# Designing a minibinder against a Streptomyces DUF4262 domain-containing protein

Target sequence: MPSIPADTRKQMAAYLQQLAARINEKGYAIPFIPADPRTGEPSLAYTVGLHVHRGYELAVSGLDYEMSCSALNSLAVRLLEQQTPPTPDMEVRGAVGGGYPLRLRQAGSALPFVLVRTIYRRNPPVWQAVWPDREGRFPGDAACTLSTGAQLPL

Starting binder, 68 residues: DRKDLLRDLIRHFLKIPPFREKFKKELFDDDDDDDFDDDELLDKYMDAFDFDDFDELRSELKKIIKKI

Structure prediction before any mutation:
Amino acid sequence: MPSIPADTRKQMAAYLQQLAARINEKGYAIPFIPADPRTGEPSLAYTVGLHVHRGYELAVSGLDYEMSCSALNSLAVRLLEQQTPPTPDMEVRGAVGGGYPLRLRQAGSALPFVLVRTIYRRNPPVWQAVWPDREGRFPGDAACTLSTGAQLPL
Amino acid sequence: DRKDLLRDLIRHFLKIPPFREKFKKELFDDDDDDDFDDDELLDKYMDAFDFDDFDELRSELKKIIKKI
């Protein structure tokens, strides 16, 4: 098979250049990978660039684009305002609606965060914001009603 | 390493529907490939992608971002 057409390479480059421009302008960007209905894999969103000033990135899985961006932006603001670095199982309220907390878990691998690795050639810690069921129970807690596929195990 | 990173980057774009559909159309123009294996798409694009283009792209990104 011949080389990839120049148009496809240009569109990939434009995507990454736009991401880089957002990082430069806003301090970080939030790429979004939508859920895959073919496989049932949930969505993923994560910050790119936040680690430069804070030493970590943030991620969330299983939310739509608008909710993902809102959750990550709000979480970043709250962690900064409280001057509180993430710790395992830390709960943060006020980043999502309905009074629900988010629970922070450090991702076990840098591999999912391809755009961080592509742009920075670094593997900063990434903290996943895990969201609860309607009763406030988290994946792994007894009686949690969320399916195991509702959000990625990062 | 650089090859693994490029592979992961192509896989990222395959998870984004506009890019995935464009990749499929360019490789299998007349084929209905809803059943096509993503690993086969990935391998074909890895064979076709020029690493010099990848290096140039990353160099351009460094020009945009002040604190890499």

The site on this DUF4262 protein centers on two helical stretches, D7 to I23 and V114 to Y120, flanked by the N-terminal tail and a loop carrying I33, P34 and R38. The binder meets it with four helices.

All structures and binding changes here are computed by a model, not measured. Each design makes replacements in the binder and is compared with the reference, the best design so far.

## Design 1: F13I + E60N

Following F13I + E60N, the complex shows impaired predicted binding. Binder F13 lies against target M12, Y15 and L16, while the smaller isoleucine misses L16. Binder H12 also loses its hydrogen bond to Y15. Position 60 only grazes target Q17 either way, so the lost ring is the likelier cause, though it is not tested alone.

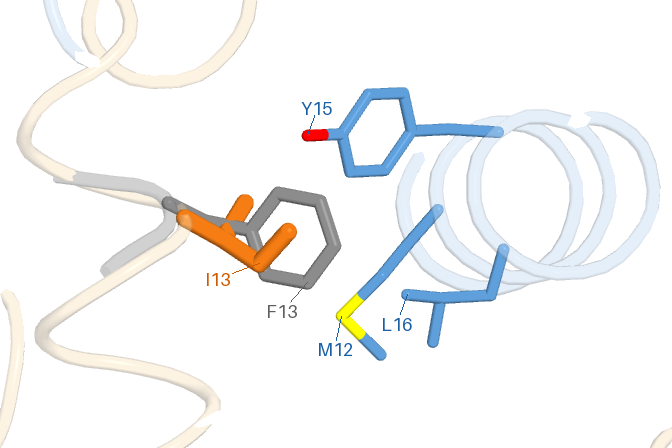
F13I beside target M12, Y15 and L16, with the old side chain gray, the new one orange and target residues blue. In every panel, a dashed line is a polar contact in that particular model; a bond that most other predictions lack is treated as absent in the text.

## Design 2: R58Y + I65R

With R58Y + I65R, the target is predicted to be bound better. In the binder's fourth helix, Y58 makes no lasting contact, removing a like-charge pairing with target R121. Position 65 leaves target A20 and I23, and its arginine hydrogen-bonds to the backbone of target T118 and I119, although it too is near R121. Backbone carbonyls at a helix end suit arginine, but either replacement could be responsible. This design becomes the reference.

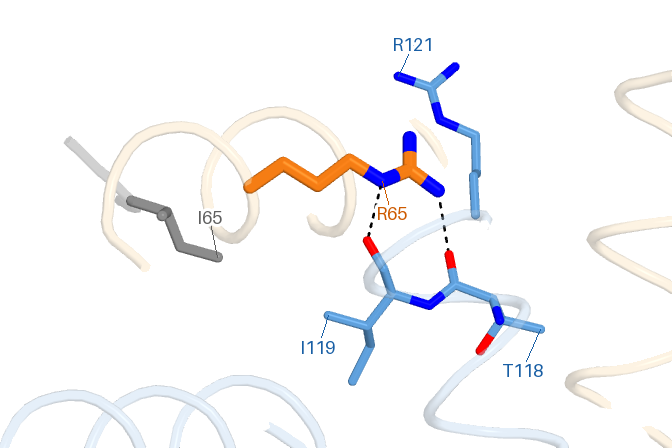
I65R with target T118, I119 and R121, the old binder overlaid on the new pose.

## Design 3: E26V + I64V

E26V + I64V strongly disfavors binding in the model. The binder docks differently: position 26 gives up its hydrogen bond to target T8 and lands on R122, while position 64 moves from target L16 and A20 to Y15. This pair alone cannot show which replacement unsettles the pose.

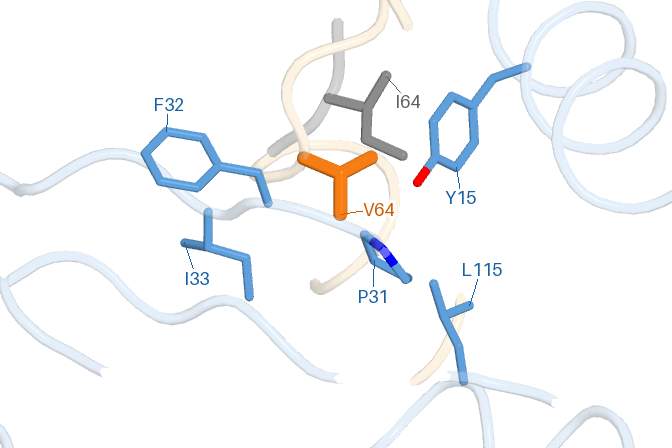
I64V with target Y15, P31, F32, I33 and L115, the old binder overlaid on the new pose.

## Design 4: D8I + R65F

The D8I + R65F variant is predicted to bind less tightly than the reference. Binder position 8 trades a salt bridge with target R117 for packing on V114 and T118. Binder F65 rests on target L16, A20 and I119 but cannot make arginine's backbone hydrogen bonds. The added nonpolar contact apparently fails to repay the polar losses.

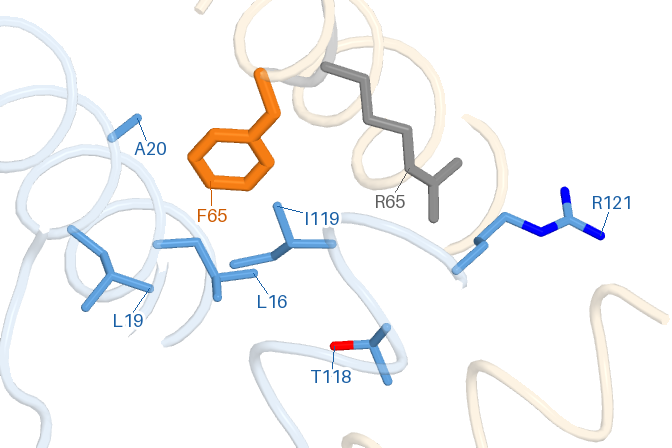
R65F among target L16, L19, A20, T118, I119 and R121.

## Design 5: I68V

I68V pushes predicted binding downward. The binder's terminal isoleucine nestles against target A20, I23 and Y120. Valine, one carbon smaller, holds no stable contact, and the pose changes, suggesting that this patch needs the longer reach.

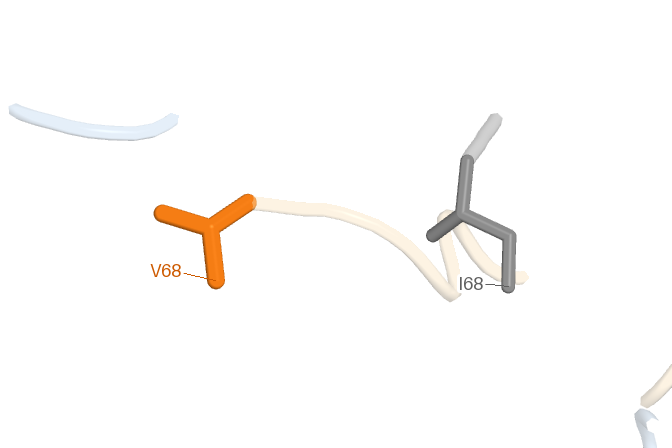
I68V, the old binder overlaid on the new pose, with no target residue close enough to draw.

## Design 6: A48K

Following A48K, modelled binding is essentially unchanged. Both side chains, in the binder's third helix, merely brush target M1 and P2, which probably leaves room for a long, charged residue. The reference stays.

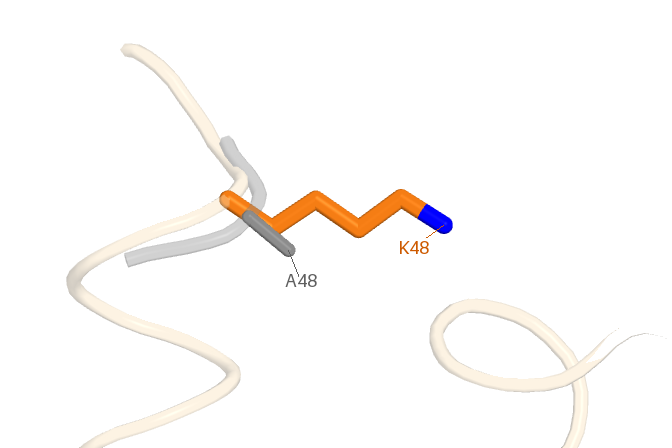
A48K, with no target residue close enough to draw.

## Design 7: K67A

After K67A, the target is expected to be bound about as well as before. The binder's lysine hardly reaches target N24. The alanine variant makes a backbone hydrogen bond there, without evident benefit, and is not kept.

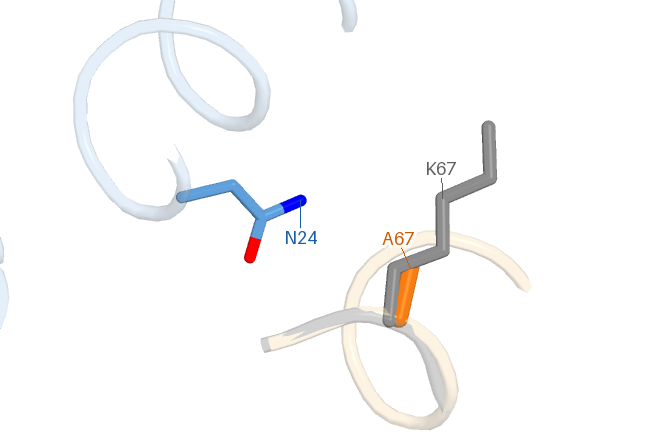
K67A next to target N24.

## Design 8: F19V + D53A

F19V + D53A strongly disfavors predicted binding. Binder F19, in the second helix, covers target Q11, M12 and Y15, and valine loses them all. Binder D53 hydrogen-bonds to target S3 and the backbone of I4, which alanine's methyl group cannot do. Two attachments go at once, so their shares are unknown.

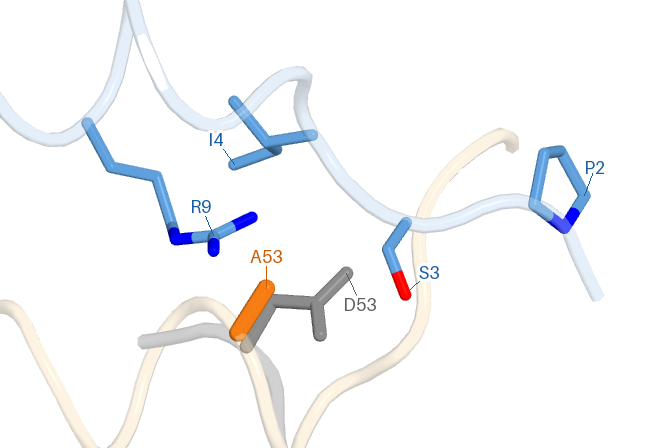
D53A near target P2, S3, I4 and R9.

## Design 9: Y45V + F49M

The Y45V + F49M variant is predicted to bind about as tightly as the reference, which stays. Binder position 45 nearly lets go of target I4, and position 49 retreats from target P2 through P5 to I4 alone. Binder F23 now touches I4 too, perhaps compensating. Neither replaced ring appears essential.

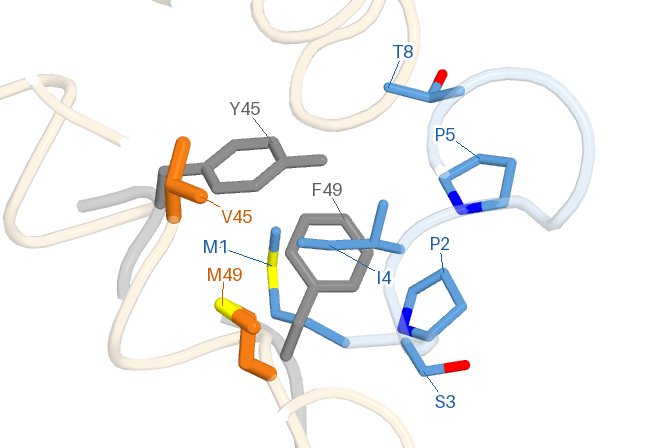
F49M and Y45V along target M1, P2, S3, I4, P5 and T8.

## Design 10: K22M

K22M leaves predicted binding about where it was, and is not kept. Methionine preserves the binder's packing on target T8 and Q11 but drops the salt bridge to D7. That charge pair seems to add little, as is common where water competes.

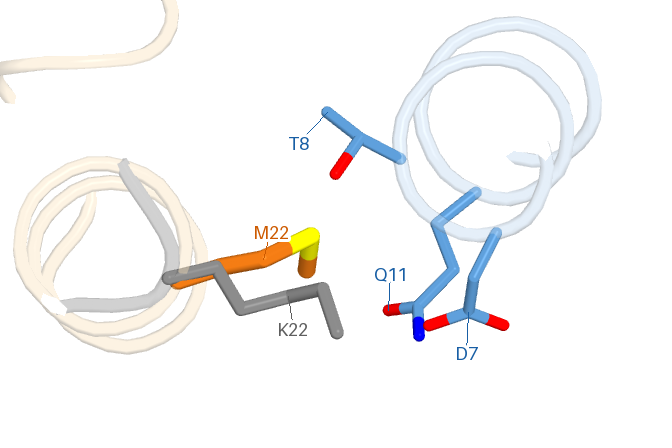
K22M beside target D7, T8 and Q11.

## Design 11: D8L + K67D

Following D8L + K67D, the complex shows much the same computed binding, so the reference stays. Binder L8 leans on target R117 without a salt bridge, and position 67 still only skims target N24. The bridge looks dispensable, which shifts suspicion in design 4 toward R65F.

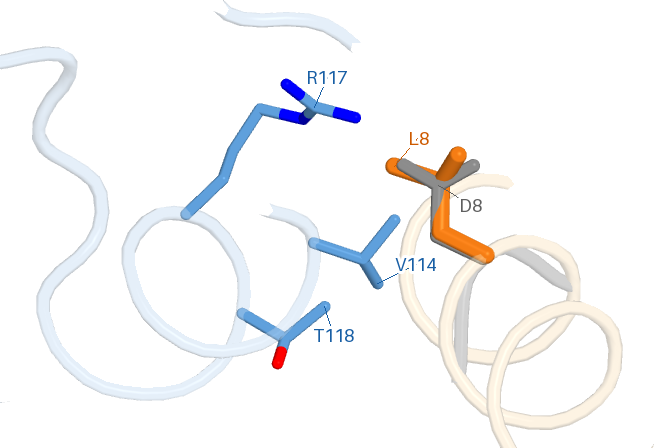
D8L near target V114, R117 and T118.

## Design 12: F19L + A48V

With F19L + A48V, the target is predicted to be bound worse. Binder L19 keeps target Q11 but loses M12 and Y15, while V48 scarcely meets target P2. Since position 48 tolerates lysine, the likelier explanation is that leucine cannot replace the broad aromatic face.

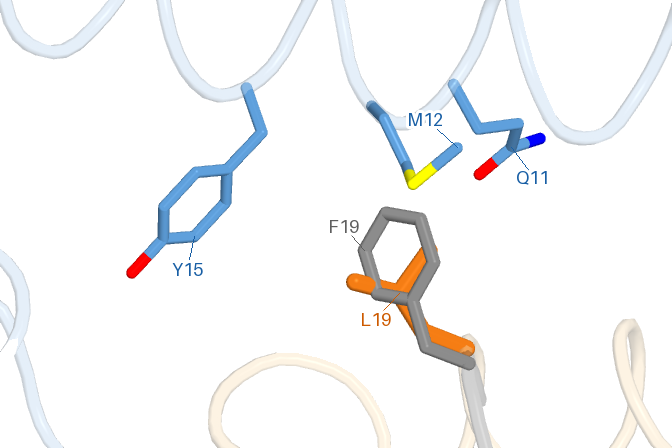
F19L facing target Q11, M12 and Y15.

## Design 13: D8G

D8G, in the binder's first helix, favors binding in the model. The salt bridge to target R117 disappears, and glycine makes only glancing contact with V114 and T118. Binder L57 and E60 gain packing on target L16, while some other contacts are lost. Removing the side chain may let the binder settle differently, but the contacts offer no clear explanation. This design becomes the reference.

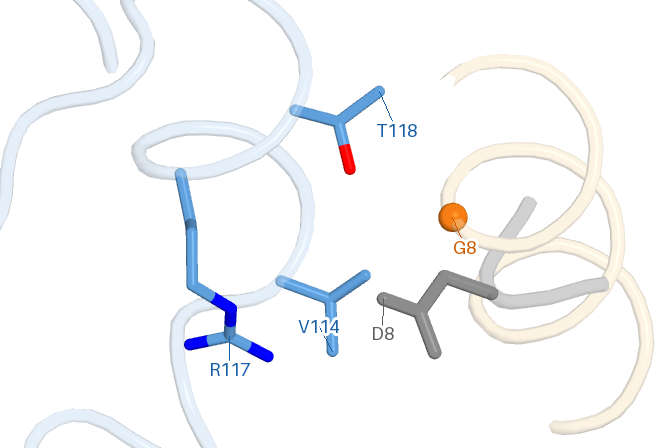
D8G near target V114, R117 and T118.

## Design 14: K62E

The K62E variant is expected to bind less tightly than the new reference. Neither side chain, in the binder's fourth helix, keeps contact with the target, so direct contacts do not explain this. The charge reversal may act indirectly, since binder D53 loses its hold on target I4.

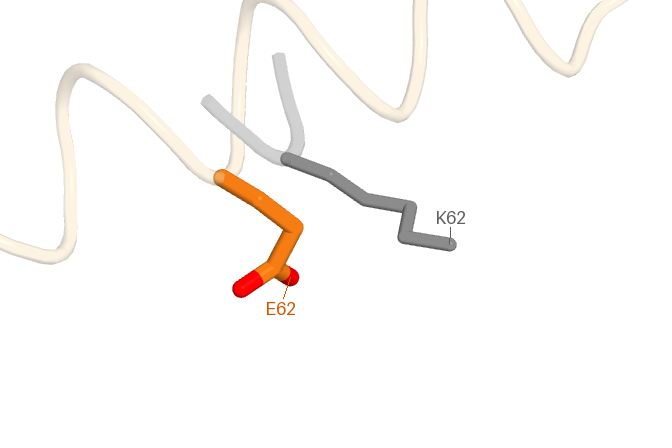
K62E, with no target residue close enough to draw.

## Design 15: I64V

I64V on its own pushes predicted binding downward. Valine still meets target L16 and A20 and adds I119, while binder E60 loses L16. The smaller side chain may fill this nonpolar surface less snugly, despite touching more residues.

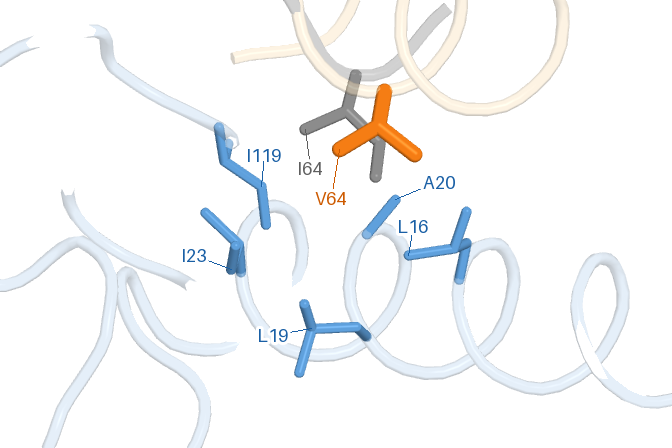
I64V among target L16, L19, A20, I23 and I119.

## Design 16: E26V

Following E26V alone, the complex shows severely impaired predicted binding. Valine sits against target S3, I4 and P5 but cannot accept the hydrogen bond from T8. Binder F19 also loses target Y15. The glutamate probably helps position the second helix, and its loss may explain much of design 3.

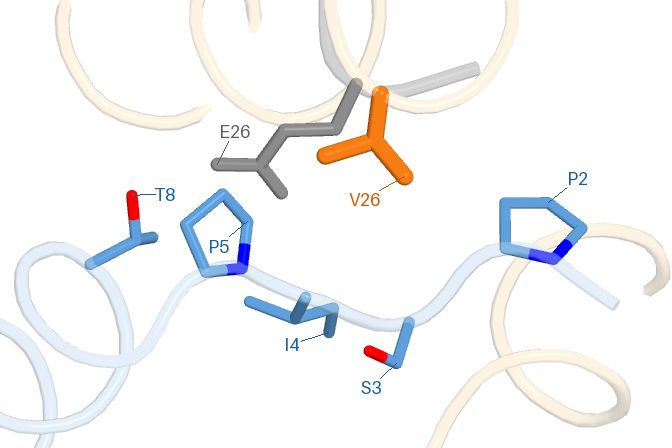
E26V beside target P2, S3, I4, P5 and T8.

## The best design

Design 13 is the best overall, carrying D8G + R58Y + I65R. It has a confidently modelled interface and is predicted to bind far better than the starting binder.

Final sequence: DRKDLLRGLIRHFLKIPPFREKFKKELFDDDDDDDFDDDELLDKYMDAFDFDDFDELYSELKKIRKKI

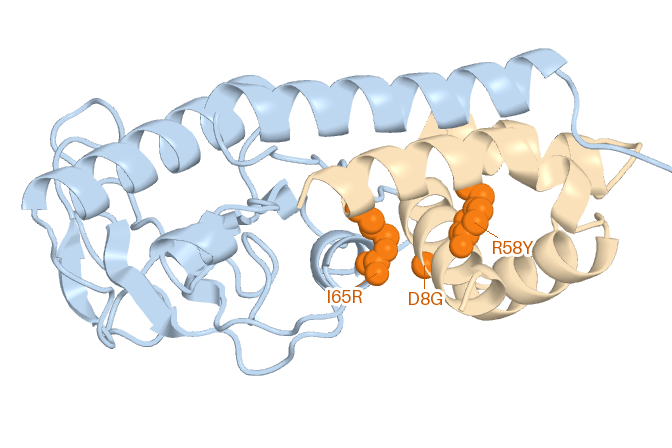
The final complex, with the target pale blue, the binder pale orange and side chains that differ from the start as orange spheres.

## What this target wants

The predictions favor nonpolar cover along the target's first helix. Binder F13 and F19 lie over target M12 and Y15, and aromatic rings seem preferable there, though both were changed only in paired replacements. Isoleucine is favored at binder 64, against target L16 and A20, and at 68, near target Y120. Even valine weakens predicted binding at either position.

The clearest polar preference is binder E26, hydrogen-bonded to target T8. Paired replacements also support D53 at the target's N-terminal tail and R65, introduced with Y58, at the backbone of target I119. The salt bridges from binder positions 8 and 22 appear optional, and glycine does best among the residues tried at 8. Binder positions 45, 48, 49 and 67 tolerate some change.

The predictions argue against shrinking the central nonpolar side chains, trading those hydrogen bonds for hydrophobic contact, or reversing the charge of binder K62.